A minibinder against a DUF447 family protein

The target is a DUF447 family protein from Halobacteria.

Target sequence: MSDADWPVELRGVTESVVTTLGPNGLWNAAALGLHAGASAPVTARTWGNTRTRRNFHRQGGGVVQFTRDPVDFAEAALSIREDEEPVLDSADAWVEVEAEQIGAGETDGTRWEEWELTPVESRVRERRVPLTDRGFAAVVEATVAASRLGVDGFDDADLRSRLDYFEEVARTCGGERERAAFDRIREFVEW

Starting binder sequence: SEEELENLRKQFQQFLAQLRAKGIKKPSDFHIDAFAQWWAEENGSDWSEDELEDLLDEFIAEEQ

All structures and binding effects described here are inferred by computation, and none has been observed experimentally.

The first round changes Ser28 to Leu in a loop of the starting binder, our initial reference. The predicted annotation is strongly affinity-reducing. Serine hydrogen bonds to the backbone of target Ser147, whereas leucine only rests against that residue and target Leu78. Binder Asp29 gains a salt bridge to target Arg51, but binder His31 loses touch with target Val151. The site probably needs a small polar group more than extra hydrophobic surface, and Ser28 stays.

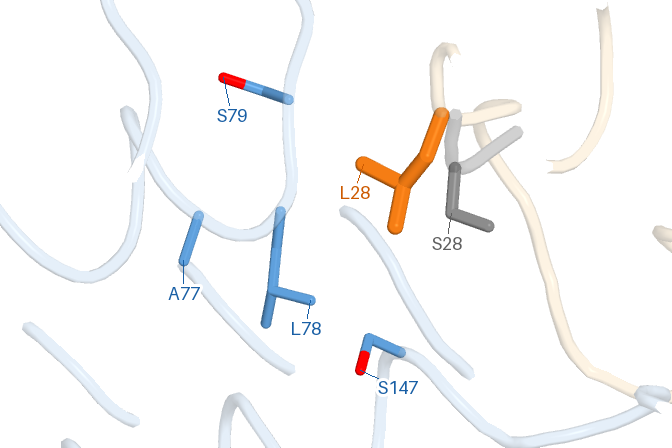
Ser28 to Leu near target Leu78 and Ser147, with the old side chain in gray, the new one in orange and target residues in blue. Dashes in these pictures mark polar contacts in a single prediction; only those that persist from model to model count as bonds in the text.

Engineered into the reference, Glu49 to Asn in the binder's third helix is predicted to loosen binding. Glutamate forms a salt bridge with target Arg111, while the shorter, neutral asparagine only grazes target Asn49. The lost charge pair is the likely cost, and the mutation is dropped.

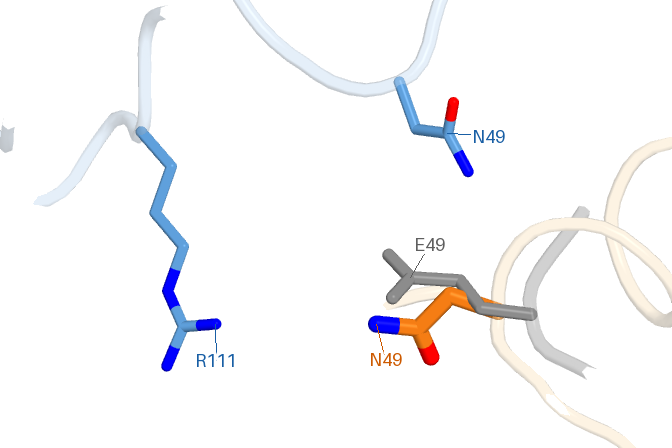
Glu49 to Asn, with target Asn49 and Arg111.

If Asp29 to Gln is applied to the binder's second helix, binding is expected to go up. Aspartate simply lies against target Thr50. Glutamine keeps that contact and also reaches target Asn49, hydrogen bonding to its backbone, which plausibly reflects a longer side chain with an amide that can donate a hydrogen bond. Elsewhere, binder Lys25 gains a salt bridge to target Glu190, and binder Phe30 leaves target Ser147. This variant becomes the reference.

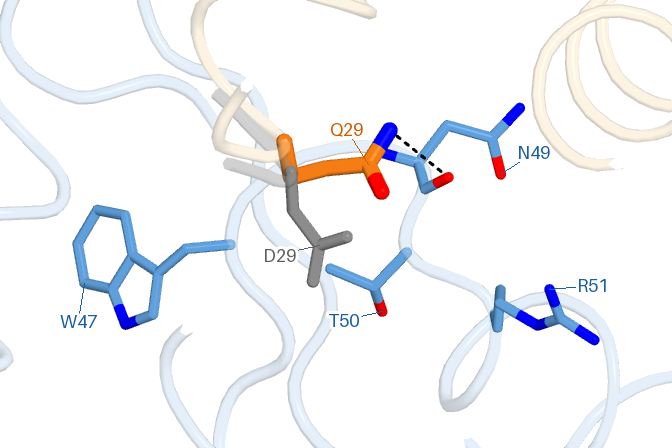
Asp29 to Gln, with target Trp47, Asn49, Thr50 and Arg51.

Gln64 to Arg, when placed at the C-terminus of the reference, leaves predicted binding about where it was. Glutamine only brushes target Ile80, and arginine finds no lasting partner. Binder Lys25 loses a hydrogen bond to the backbone of target Arg186 without evident cost. The end of the chain seems to contribute little, and Gln64 is retained.

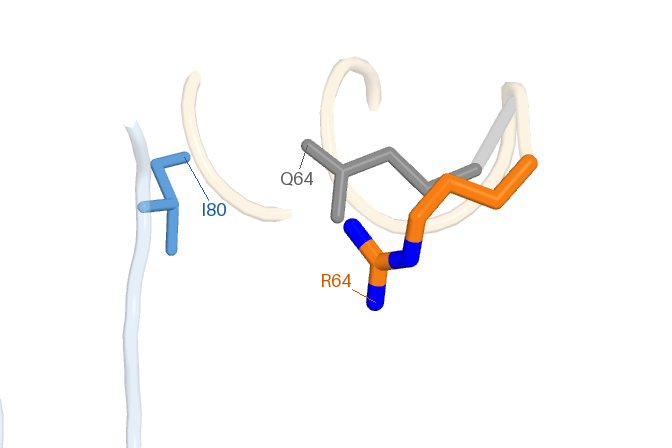
Gln64 to Arg, with target Ile80.

Carrying His31 to Leu in the binder's second helix, the modelled complex appears far less stable than the reference. Histidine hydrogen bonds to the backbone of target Leu149 and sits against target Val151. Leucine cannot make that bond and hardly meets either residue. The binder settles in a different position, with its Ile32 reaching target Ile80 but its Ser28 detached from target Ser147. Despite its hydrophobic neighbors, His31 seems to serve as a polar anchor, and it stays.

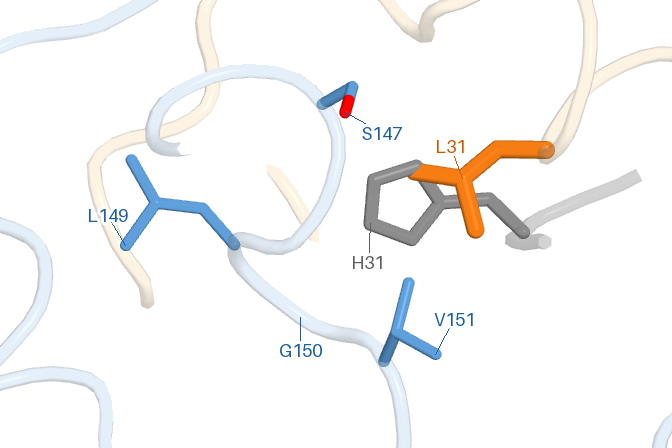
His31 to Leu, with target Ser147, Leu149, Gly150 and Val151.

The Gln29 to Pro variant is predicted to lose much of its affinity for the target. Glutamine's hydrogen bond to the backbone of target Asn49 disappears, leaving only a faint contact with target Thr50. Aspartate also lacked that bond, so proline may carry a further cost, perhaps because its ring constrains the backbone of the binder's second helix. The reference keeps Gln29.

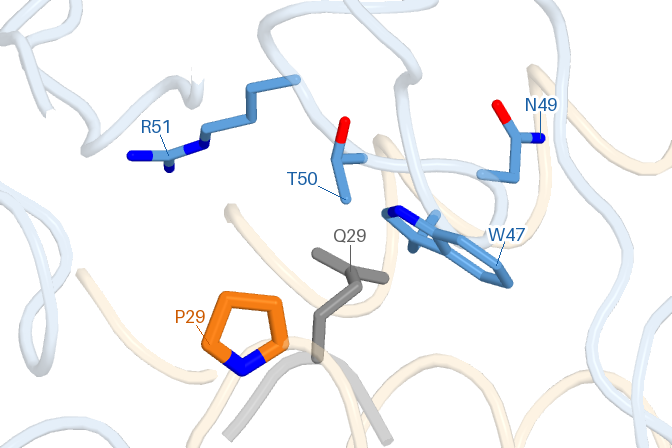
Gln29 to Pro, with target Trp47, Asn49, Thr50 and Arg51.

The next round changes Lys26 to Met, in the binder loop that holds Ser28, and the predicted annotation is affinity-enhancing. Both residues lie against target Phe188 and share a main-chain hydrogen bond with it, but methionine also reaches target Ser79. A flexible, uncharged side chain probably suits this aromatic neighbor better than a lysine that had no salt bridge to the target. Although binder Phe30 loses contact with target Arg148, Met26 joins Gln29 in the reference.

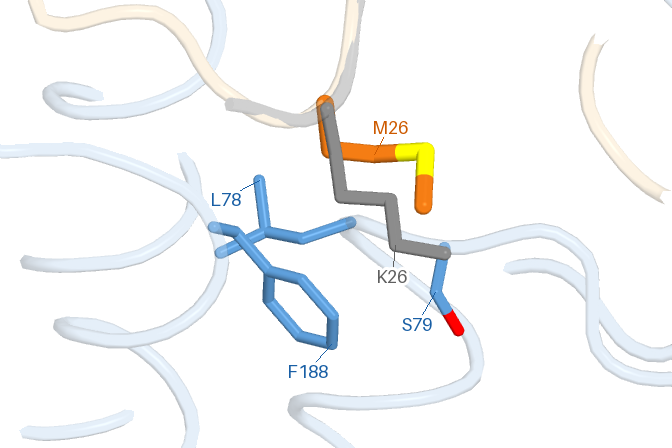
Lys26 to Met, with target Leu78, Ser79 and Phe188.

Introduced into the binder's third helix, Ala61 to Lys tightens predicted binding. Alanine scarcely reaches target Ile80. Lysine lies along Ile80 and target Glu82 and forms a salt bridge with the latter. Both parts of the side chain seem useful, the hydrocarbon stem covering a hydrophobic residue and the charged tip meeting an acid. Lys61 is carried forward in the new reference.

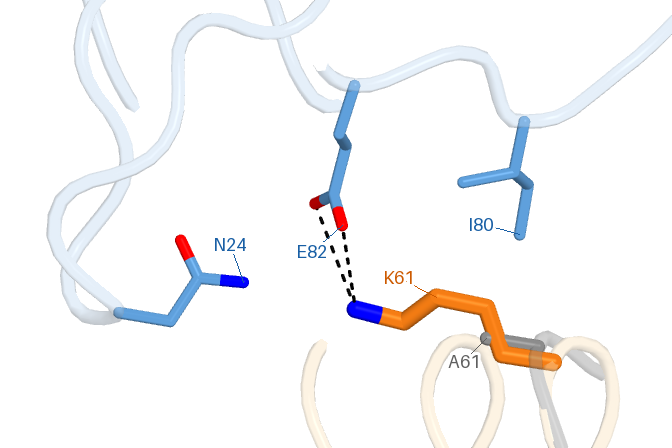
Ala61 to Lys, with target Asn24, Ile80 and Glu82.

If Asp57 to Gln is applied to the same helix, binding is expected to go down sharply. Aspartate forms salt bridges with target Arg51 and Arg54 and touches target Ile80. Glutamine keeps only the Ile80 contact. The binder also moves on the target, separating binder Met26 from target Ser79 and breaking the hydrogen bond from binder Ser28 to target Ser147. The negative charge probably helps hold the whole binder in register, and Asp57 remains.

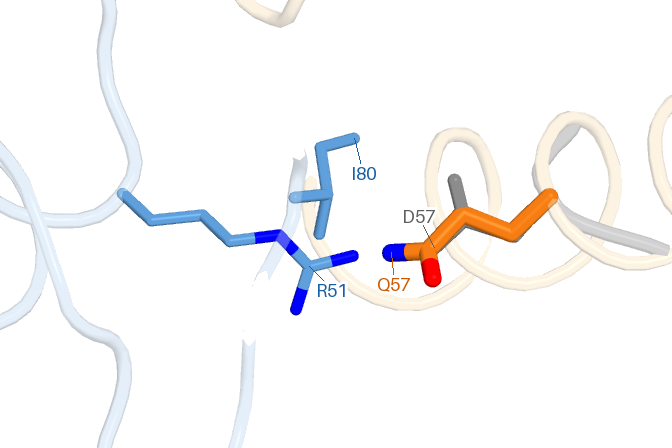
Asp57 to Gln, with target Arg51 and Ile80 and the old binder superimposed on the new pose.

Asp33 to Ser, when placed in the second helix of the reference, shifts predicted binding unfavorably. Aspartate hydrogen bonds to the backbone of target Asn49, while serine makes only a glancing contact, and binder Gln29 no longer rests against Asn49 either. Serine is polar but may be too short to bridge the gap. The mutation is not kept.

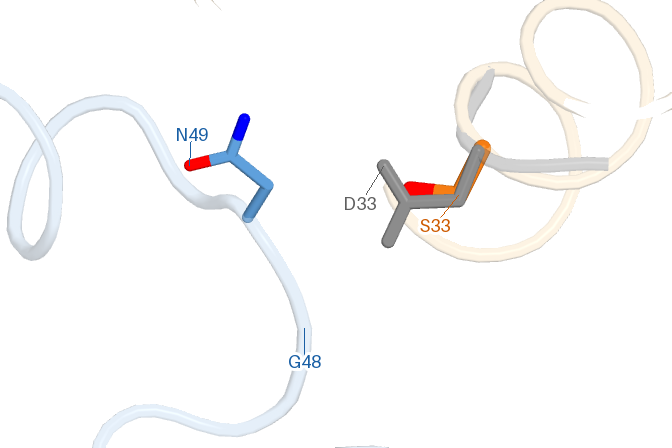
Asp33 to Ser, with target Gly48 and Asn49.

Carrying Asp54 to Glu in the binder's third helix, the modelled complex appears about as stable as the reference. Glutamate preserves the salt bridges to target Arg54 and Arg58 and lies more closely along Arg54. New hydrogen bonds from binder Lys22 to target Arg160 and from binder Gln64 to target Ile80 bring no clear gain. The flexible arginines can apparently accommodate either length of acid, and the reference keeps Asp54.

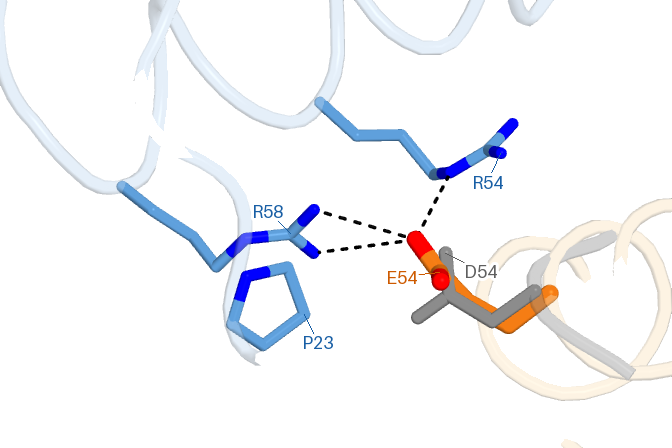
Asp54 to Glu, with target Pro23, Arg54 and Arg58.

The Glu58 to Ile variant, also in the binder's third helix, is predicted to keep roughly the affinity of the reference. Glutamate only skims target Asn24, and isoleucine has no consistent contact. Binder Lys61 fits less closely against target Glu82 but keeps its salt bridge. Position 58 seems peripheral enough to tolerate very different chemistry, and the reference is unchanged.

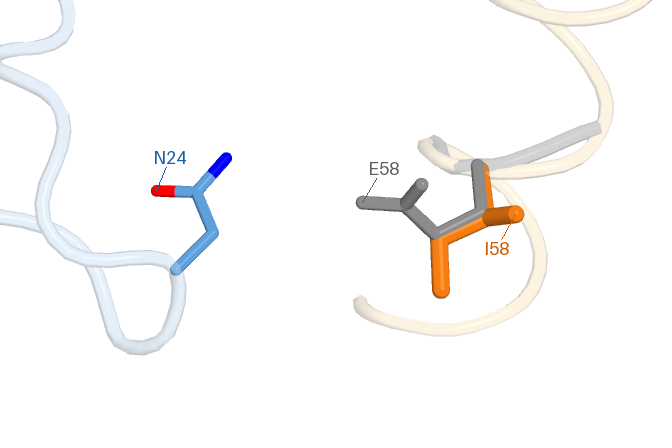
Glu58 to Ile, with target Asn24.

For Asp54 to His in the binder, the predicted annotation is strongly affinity-reducing. The salt bridges to target Arg54 and Arg58 vanish, and histidine makes no stable contact in their place. The binder is displaced, losing among other contacts the link from its Lys25 to target Glu190. Since glutamate was tolerated, the missing negative charge is the likeliest cause, though the ring's shape may contribute. Asp54 stays.

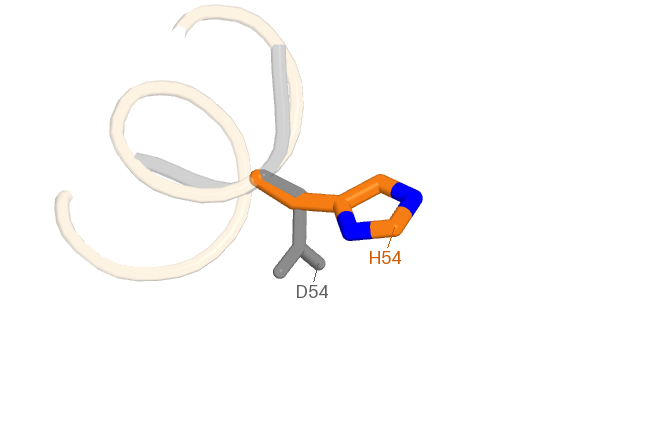
Asp54 to His, with the old binder superimposed on the new pose and no target residue near enough to draw.

Engineered into the second helix of the reference, Phe30 to Gly is predicted to loosen binding greatly. The phenyl ring nestles against target Thr110 and Val151, and glycine leaves nothing to fill that space. Binder Ile24 also comes away from target Leu149. Lost hydrophobic contact is the probable explanation, and glycine's flexibility may weaken the helix too. The mutation is discarded.

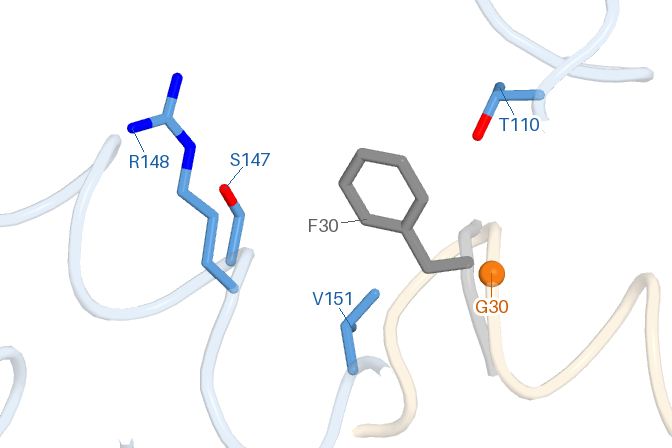
Phe30 to Gly, with target Thr110, Ser147, Arg148 and Val151.

If Glu53 to Asn is applied to the binder's third helix, binding is expected to stay about flat. Both side chains lie against target Asn49 and Arg54. Although it is close to an arginine, this glutamate forms no salt bridge, which may be why its charge is dispensable where those of binder Glu49, Asp54 and Asp57 are not. With nothing gained, Glu53 is retained.

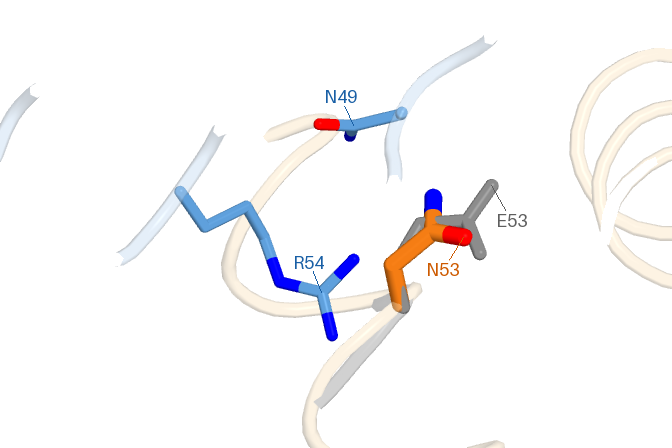
Glu53 to Asn, with target Asn49 and Arg54.

Asp57 to Pro, when placed in the reference, shifts predicted binding very unfavorably. The variant cannot be positioned reliably on the target, so its contacts are unknown. Like glutamine, proline lacks the charge that paired with target Arg51 and Arg54, and it could also kink the binder's third helix. Asp57 is kept.

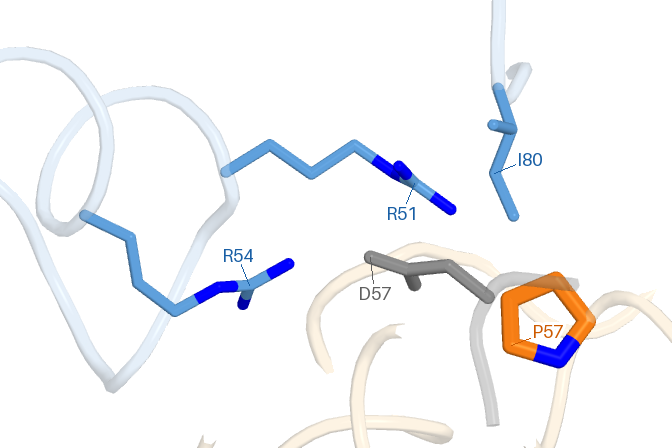
Asp57 to Pro, with target Arg51, Arg54 and Ile80.

Carrying Asp54 to Lys in the binder, the modelled complex appears much less stable than the reference. Lysine puts a positive charge where aspartate paired with target Arg54 and Arg58, and it holds no steady contact. Binder Asp50 also loses its hydrogen bond to target Asn49 and its contact with target Arg54. Together with the glutamate and histidine results, this suggests that position 54 needs an acid. The reference is unchanged.

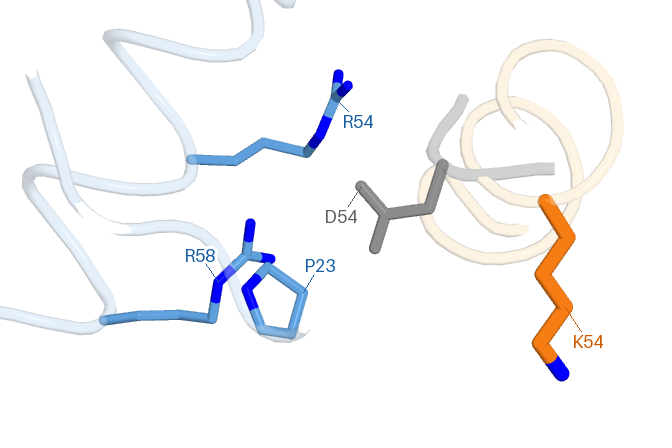
Asp54 to Lys, with target Pro23, Arg54 and Arg58.

The Phe30 to Tyr variant of the binder is predicted to lose a great deal of affinity. Tyrosine still meets target Val151 but gives up phenylalanine's contact with target Thr110. That small change does not fully explain so large a drop. The added hydroxyl may be crowded or lack a partner, which alongside the glycine result would imply a snug, nonpolar site. Phe30 stays.

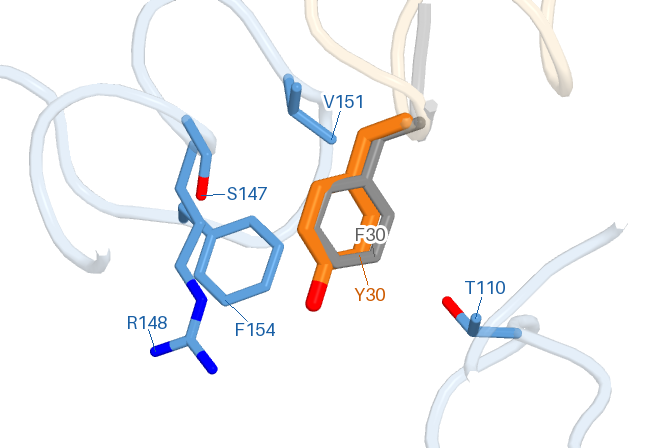
Phe30 to Tyr, with target Thr110, Ser147, Arg148, Val151 and Phe154.

The best design overall carries Lys26 to Met, Asp29 to Gln and Ala61 to Lys. It is predicted to bind far better than the starting binder, and its interface is modelled with confidence.

Final binder sequence: SEEELENLRKQFQQFLAQLRAKGIKMPSQFHIDAFAQWWAEENGSDWSEDELEDLLDEFIKEEQ

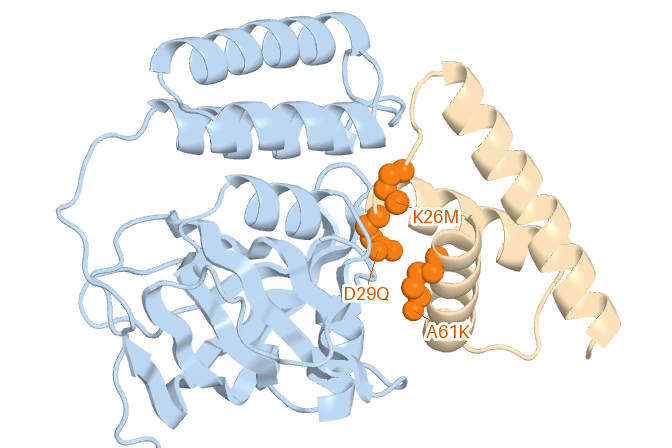
The whole final complex, with the target in pale blue, the binder in pale orange and the side chains that differ from the start as orange spheres.

Against this target, the predictions favor an acidic face on the binder's third helix. Binder position 54 takes Asp or Glu opposite target Arg54 and Arg58, Asp57 pairs with target Arg51 and Arg54, and Glu49 pairs with target Arg111. Further along, where the target presents Ile80 and Glu82, a lysine at binder position 61 is preferred to alanine.

In the binder's second helix and the loop before it, the predictions favor side chains that hydrogen bond to the target's backbone: Ser28 to target Ser147, His31 to target Leu149, and Gln29 and Asp33 to target Asn49. Nonpolar contact comes from binder Phe30 against target Thr110 and Val151, and from binder Met26 against target Phe188 and Ser79.

The predictions disfavor neutralizing or reversing the salt-bridging acids, replacing the polar anchors with leucine, shortening Asp33 to serine, putting proline at binder position 29 or 57, and exchanging Phe30 for glycine or even tyrosine. Binder positions 53, 58 and 64 each tolerate the one substitution tried, with no predicted gain.